Client: A tyrosine on one of the target's strands has both the binder's tail and its last strand beside it. The target is an SCP domain-containing protein from Heteroscleromorpha, and the binder is a 65-residue minibinder.

Target sequence: MGCCCCKGSNGPDEFSKDLLAAHNRYRRKHGSPPLKWSAEAAAKAQEWADHLASTGSLQHGNHDGMGQNLAYYSGGTLTASYTAEMWYNEIKDYSFDRPGFSSSTGHFTQLLWASSKEAGFGYTVRGQTTYVVANYLPAGNVQGRFEQNVKPAV

Starting binder: QSPPPHVLIHLSRDGTIFVVSRREGDPRRPVLVYRSPDADAVRRKLDEIVERTKRAGKRVAILIN

The predicted pose of the binder on its target:
């Protein structure tokens, strides 16, 4: 019996649907427009997730100027909603009074980035380890643009 | 279900590793555990933390910026 992975298809698989929905719930909470699916962003994200799993490295890449969020999780099954929650929870370290980039908040700000219009996701499960890659178009985290793109919860 | 990680690692672009170790009902603030300008040393330290956590049967997550 062959197990067919739905990765790389024109439409999102269930993990990607759930991850997109989770993004859009957080985005709505902060007044950001919803993201739409991008098959191109997803294809590149899946290529990168497979690469990370094959090398055991964890680094950004294959984003062709898109914004990118990464997650690694080992020791159990990673859900899409928990992936988004880990990225969103960086809100604890973000100061809306001092908007800007920080290495501890970059996933949160990209997730909410109002001017990003599309996203595509990839993920690779290897044993009990999951690598998740999210690509965003246009890229967020642009210096000088945080105030208008990352707003407090409404 | 995704149970919370026992160890959450934040890796910064400048080679700083922060770790949040969680106990049930006892949330912890991130603790700086390593910093180096040497990318290979940072990678080796990250691998050490990850492998130690996995060997203990514990869950680990990494967020990278």
């Amino acid at each position: 019996m062959g197990c067919c992975c739905c990765k790389g298809s024109n439409g999102p698989d269930e993990f990607s649907k759930d991850l997109l929905a989770a993004h859009n719930r957080y985005r709505r909470k902060h007044g950001s427009p919803p993201l739409k699916w991008s098959a191109e962003a997803a294809a590149k994200a899946q290529e990168w997730a497979d690469h990370l799993a094959s090398t055991g490295s964890l680094q950004h890449g294959n984003h062709d100027g898109m914004g990118q969020n990464l997650a690694y999780y080992s020791g159990g099954t990673l859900t899409a909603s928990y992936t988004a929650e880990m990225w969103y929870n960086e809100i604890k370290d973000y100061s809306f009074d001092r908007p800007g980039f920080s290495s501890s908040t970059g996933h949160f700000t990209q997730l909410l980035w109002a001017s990003s219009k599309e996203a595509g996701f990839g993920y690779t499960v290897r044993g009990q380890t999951t690598y998740v890659v999210a690509n965003y178009l246009p890229a967020g985290n642009v210096q000088g643009r945080f105030e208008q793109n990352v707003k407090p919860a409404v | 279900q995704s149970p919370p990680p026992h160890v959450l690692i934040h890796l910064s672009r400048d080679g700083t590793i922060f770790v949040v170790s969680r106990r049930e009902g006892d949330p912890r603030r991130p603790v700086l555990v390593y910093r180096s300008p040497d990318a290979d040393a940072v990678r080796r330290k990250l691998d050490e933390i990850v492998e130690r956590t996995k060997r203990a049967g514990k869950r680990v997550a990494i967020l990278i910026n």

Consultant: That is target Y73. The binder's last strand pairs with the target backbone at Y72 and S74 on either side, its N-terminal tail lies along target T77 to Y82, and its C-terminus reaches the target's S103 to H107. All structures and outcomes here are computed, so they are plausible but untested by experiment.

Client: Taking the starting binder as the template, what does S2I/R13V do?

Consultant: Binder S2 hydrogen-bonds to target T77 and T79 and touches L78 and Y82, while R13 grazes target F101. Predicted affinity decreases. I2 lies against target Y73, L78 and Y82, but isoleucine has no hydroxyl and the hydrogen bonds disappear, a likely cost. V13 only brushes target H60.

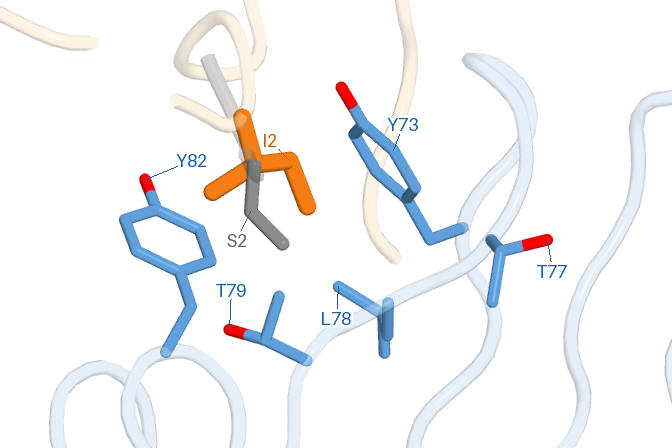
Binder S2I near target Y73, T77, L78, T79 and Y82, with the old side chain gray, the new one orange and target residues blue. Throughout, dashed lines are the polar contacts of just the one model drawn; some don't hold up in repeat predictions, and the text doesn't count them.

Client: What about P3K/Y34L?

Consultant: Binder P3, in the tail, bonds to target Y73 through its backbone; Y34, in the third strand, has no lasting contact. This pair increases predicted affinity and becomes the template. K3 keeps the backbone bond, L34 stays off the target, and binder R43 gains a bond to target L58's backbone. Neither substituted position makes a new contact, so the cause is unclear.

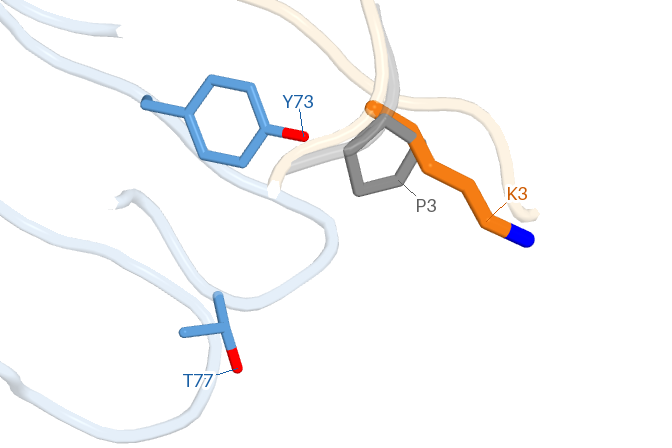
Binder P3K beside target Y73 and T77.

Client: How does K54N/I64L compare?

Consultant: Binder K54, in the helix, touches target S74. I64, in the last strand, rests against target L58, H60 and L70, with backbone bonds to H60 and H107. Predicted affinity decreases. N54 adds a bond to target S74, but L64 loses the one to H60, and binder N65 loses its bonds to the target backbone at G106 and H107. Leucine's different branching may unsettle the C-terminus.

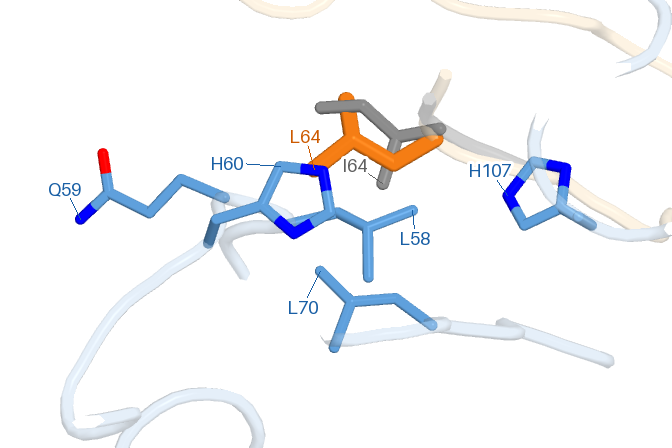
Binder I64L among target L58, Q59, H60, L70 and H107.

Client: And D26R/I64R? Binder D26 is in a loop with no lasting target contact, and I64 is still against target L58, H60 and L70.

Consultant: Here predicted affinity increases, giving a new template. R26 stays off the target. R64 lies along target L58 and Q59, keeps the H107 bond and hydrogen-bonds to L58's backbone. Arginine's long stem and polar tip plausibly suit this partly polar edge, though D26R may also contribute.

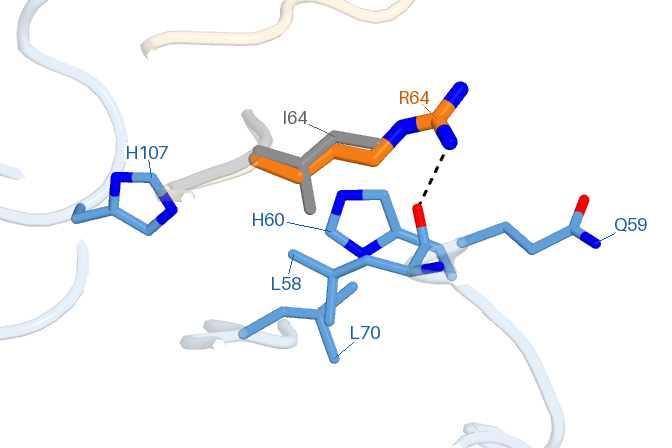
Binder I64R with target L58, Q59, H60, L70 and H107.

Client: What happens with H10F/N65D?

Consultant: Binder H10, in the first strand, now has no stable contact, while N65 bonds to the target backbone at S103, G106 and H107. Predicted affinity decreases sharply. F10 reaches target E90 and S104. D65 makes backbone bonds to target H60 and H107, but the S103 and G106 bonds are gone. Aspartate cannot donate hydrogen bonds as asparagine's amide does, which probably matters here.

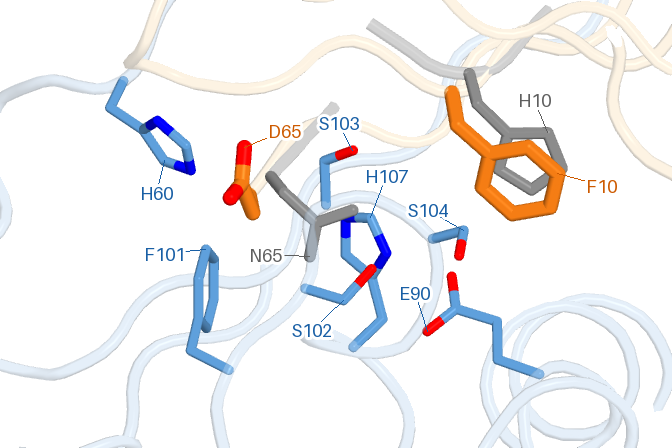
Binder N65D and H10F near target H60, E90, F101 to S104 and H107.

Client: How about R59K/I62S, both in the last strand?

Consultant: Binder R59 rests on target G75. I62 sits against target L58 and Y72 and pairs with Y72's backbone. There is a large decrease in predicted affinity, and the binder can no longer be placed reliably. A small polar serine would presumably leave that hydrophobic patch uncovered, but the lysine may share the blame.

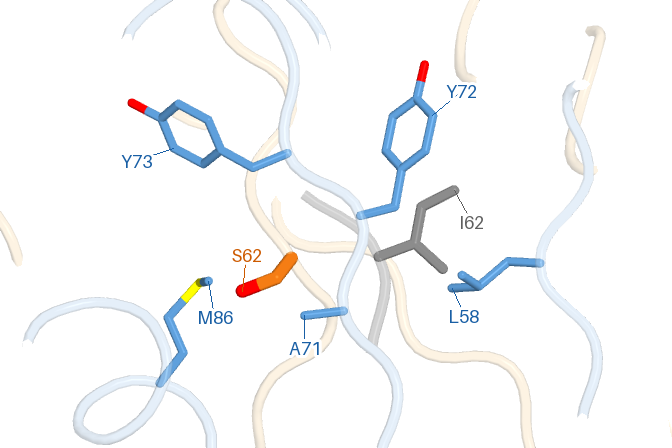
Binder I62S, laid onto the earlier design's pose, with target L58, A71, Y72, Y73 and M86.

Client: Suppose those same residues, over target G75 and the L58 and Y72 patch, change by R59L/I62E?

Consultant: Predicted affinity again decreases steeply, and the binding position is uncertain. Glutamate would put a charge on a nonpolar surface, consistent with position 62 needing a hydrophobic side chain, although R59L is not separated from it.

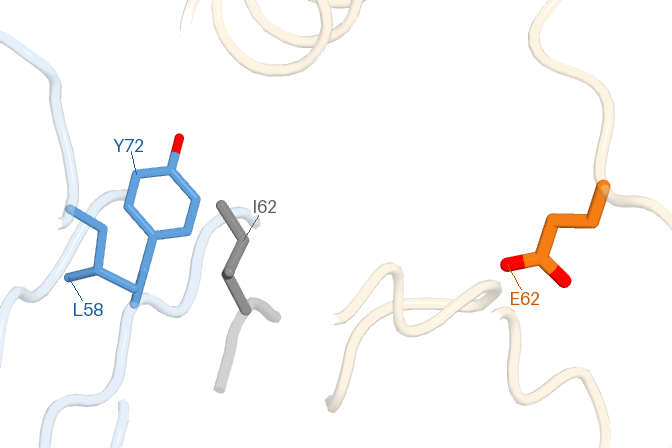
Binder I62E, laid onto the earlier design's pose, beside target L58 and Y72.

Client: In the tail, what does S2F/P4Q do?

Consultant: Binder S2 bonds to target T77 and T79 and touches Y82, which P4 just skims. The design shows a decrease in predicted affinity. F2 spreads across target Y73, L78, T79 and Y82, and Q4 meets Y82, but position 2's hydrogen bonds vanish. As with isoleucine, extra nonpolar contact seems a poor trade for the hydroxyl.

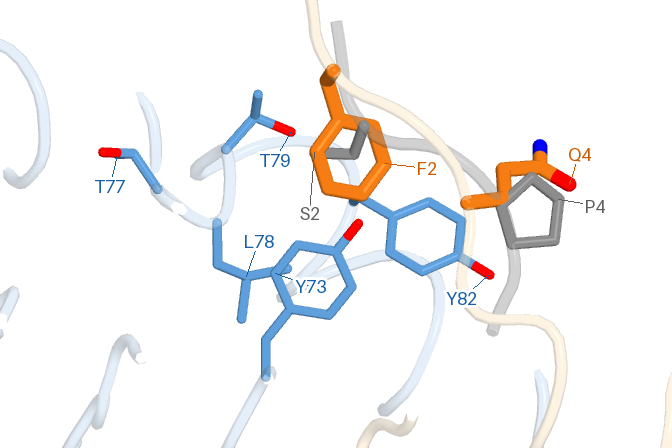
Binder S2F and P4Q near target Y73, T77, L78, T79 and Y82.

Client: And S2T/P27D? Binder S2 has those bonds to target T77 and T79, and P27 is a loop residue without a persistent contact.

Consultant: Predicted affinity increases, so this is now the template. T2 keeps the bonds and adds contact with target Y73 and L78, and binder P5 also reaches Y73. Threonine offers a hydroxyl and a methyl group together, a likely fit for this mixed surface. D27 stays off the target, though an indirect effect is possible.

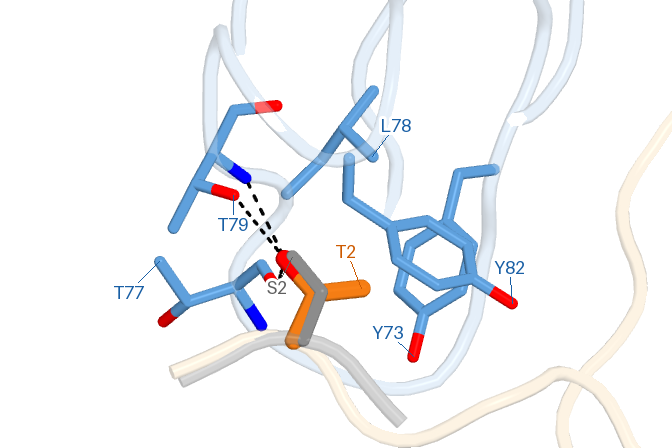
Binder S2T with target Y73, T77, L78, T79 and Y82.

Client: What follows from T2S/R64M?

Consultant: Binder T2 holds the contacts just described, and R64 lies along target L58 and Q59, bonding to L58's backbone. These substitutions decrease predicted affinity. S2 gives up target Y73 and L78. M64 adds contact with target H60 and L70, including a backbone bond to L70, but loses the L58 bond. Either loss could be responsible.

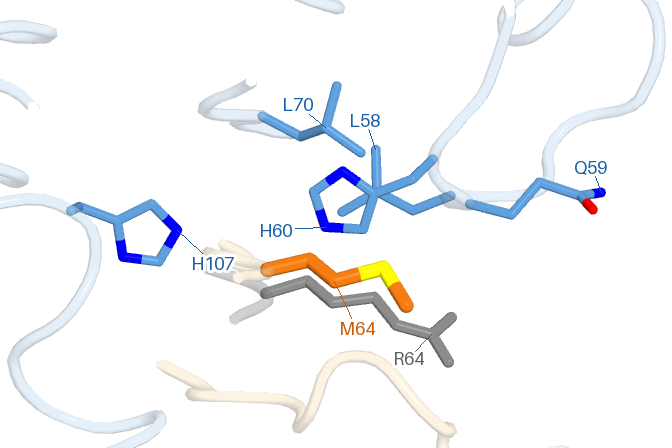
Binder R64M among target L58, Q59, H60, L70 and H107.

Client: What about K3R/A61L? Binder K3 bonds to target Y73 through its backbone, and A61, in the last strand, touches the same tyrosine.

Consultant: Predicted affinity decreases substantially. R3 keeps the bond, and L61 touches target Y73 and M86, but binder P5 loses Y73. Leucine may be too bulky where the strand and tail converge.

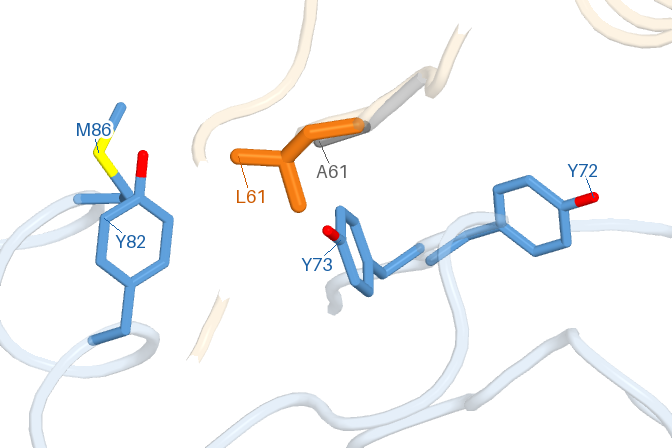
Binder A61L near target Y72, Y73, Y82 and M86.

Client: How does V50L/V60M fare?

Consultant: Binder V50, in the helix, only grazes target Y72, and V60 pairs with target S74's backbone. The result is a large decrease in predicted affinity. L50 makes fuller contact with Y72 and M60 keeps the pairing, yet binder A61 loses target Y73 and N65 loses its bond to H107's backbone. Larger side chains might shift the strand, but the contacts explain little.

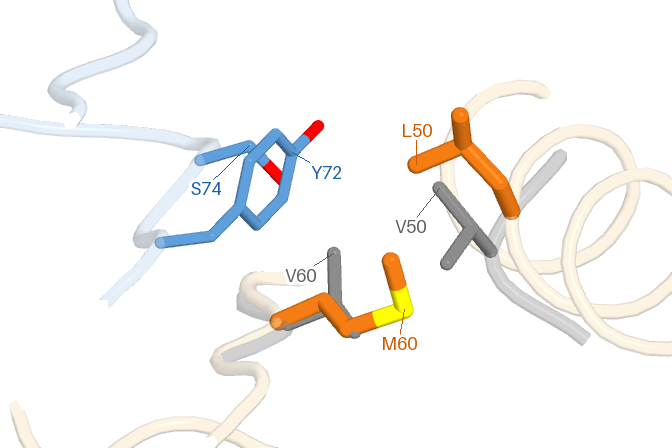
Binder V60M and V50L beside target Y72 and S74.

Client: And R64V/N65H? Binder R64 bonds to target L58's backbone, and N65 to the backbone of target S103, G106 and H107.

Consultant: Predicted affinity decreases. V64 touches target L58 and L70 but has no polar tip for the L58 bond. H65 keeps the S103 bond and gains one to target H60, while losing those to the G106 and H107 backbone. The ring probably fits this stretch less neatly than an amide.

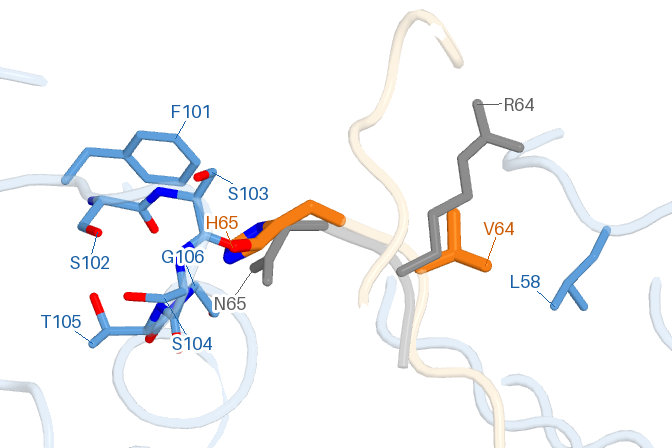
Binder N65H and R64V near target L58 and F101 to G106.

Client: What does K58R/R59Y do?

Consultant: Binder K58, in the loop before the last strand, brushes target S74, and R59 lies over target G75. Predicted affinity decreases greatly. R58 and Y59 keep much the same contacts, while binder A61 loses target Y73. That hardly accounts for so large an effect.

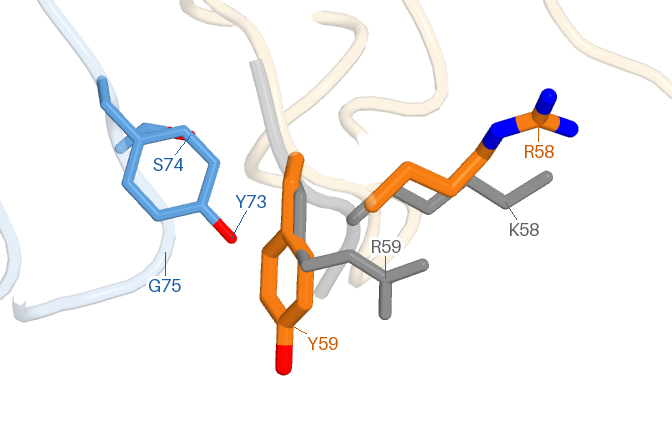
Binder R59Y and K58R with target Y73, S74 and G75.

Client: How about A61V/N65H? Binder A61 touches target Y73, and N65 holds the target backbone at S103, G106 and H107.

Consultant: A steep decrease in predicted affinity follows. H65 bonds to target H60, S103 and H107 but misses G106. V61 reaches target M86, and binder P5 loses Y73, just as with leucine. That repetition suggests crowding at position 61, though the histidine may add to the cost.

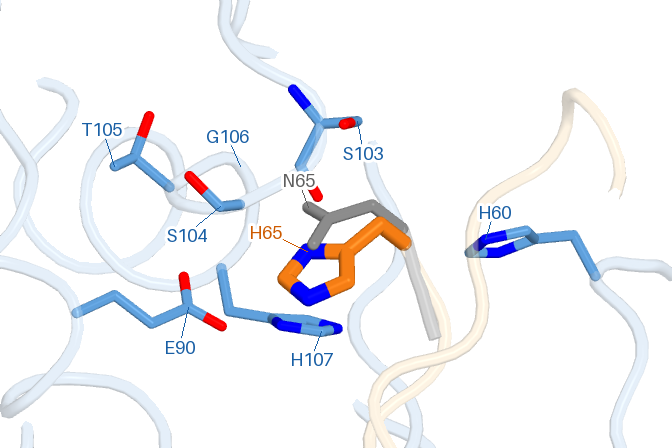
Binder N65H among target H60, E90 and S103 to H107.

Client: What happens with Q1S/R59D?

Consultant: Binder Q1 lightly touches target T77 and T79, and R59 covers target G75. Predicted affinity decreases markedly. S1 has no lasting contact, D59 bonds to target Y73 instead of meeting G75, and binder T2 loses Y73, L78 and its T77 bond. The aspartate may disturb the tail through the tyrosine they share, or Q1S may loosen it directly.

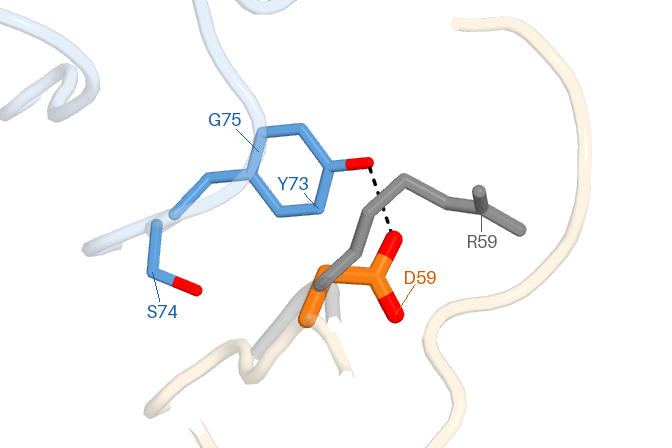
Binder R59D beside target Y73, S74 and G75.

Client: And P4W/L63E?

Consultant: Binder P4 skims target Y82, while L63, in the last strand, nestles against target A71 and M86. Predicted affinity decreases sharply, and no dependable binding arrangement emerges. Burying a glutamate against those nonpolar residues is probably costly, though the bulky tryptophan could also interfere.

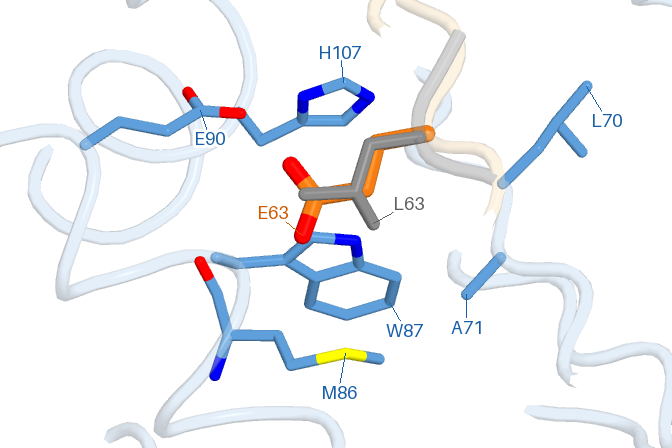
Binder L63E with target L70, A71, M86, W87, E90 and H107.

Client: Which design is best overall?

Consultant: The template carrying S2T/P3K/D26R/P27D/Y34L/I64R. Its predicted affinity is far higher than the starting binder's, and its interface is modelled with confidence.

Final binder: QTKPPHVLIHLSRDGTIFVVSRREGRDRRPVLVLRSPDADAVRRKLDEIVERTKRAGKRVAILRN

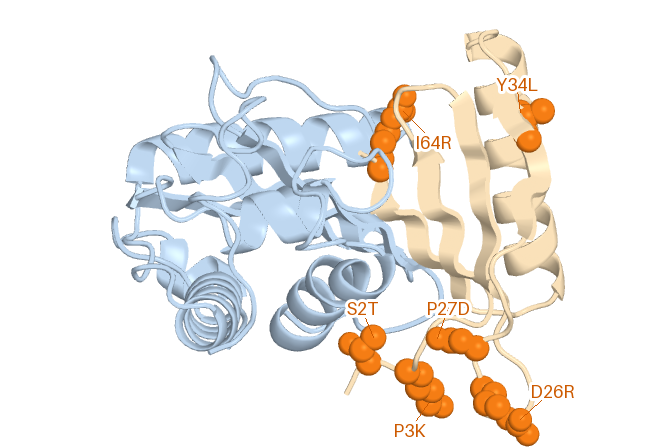
The whole final complex, with the target pale blue, the binder pale orange and side chains that differ from the start as orange spheres.

Client: So what does this target want from a binder?

Consultant: Substitutions came in pairs, so each preference is an inference. The predictions favor a binder strand whose positions 60 and 62 pair with the backbone of target S74 and Y72. It should carry hydrophobic I62 against target L58 and Y72, hydrophobic L63 against A71 and M86, and a small A61 beside Y73. At the strand's end, they favor R64 reaching target L58's backbone and N65's amide meeting the S103 to H107 stretch. In the tail, they favor T2, which bonds to target T77 and T79 while touching nearby nonpolar surface.

They disfavor polar or charged side chains at binder positions 62 and 63, extra bulk at 50, 60 and 61, losing the hydroxyl at 2, purely hydrophobic residues at 64, and aspartate or histidine at 65. Binder R59 is best kept, since every design replacing it has much lower predicted affinity, although the contacts do not show why.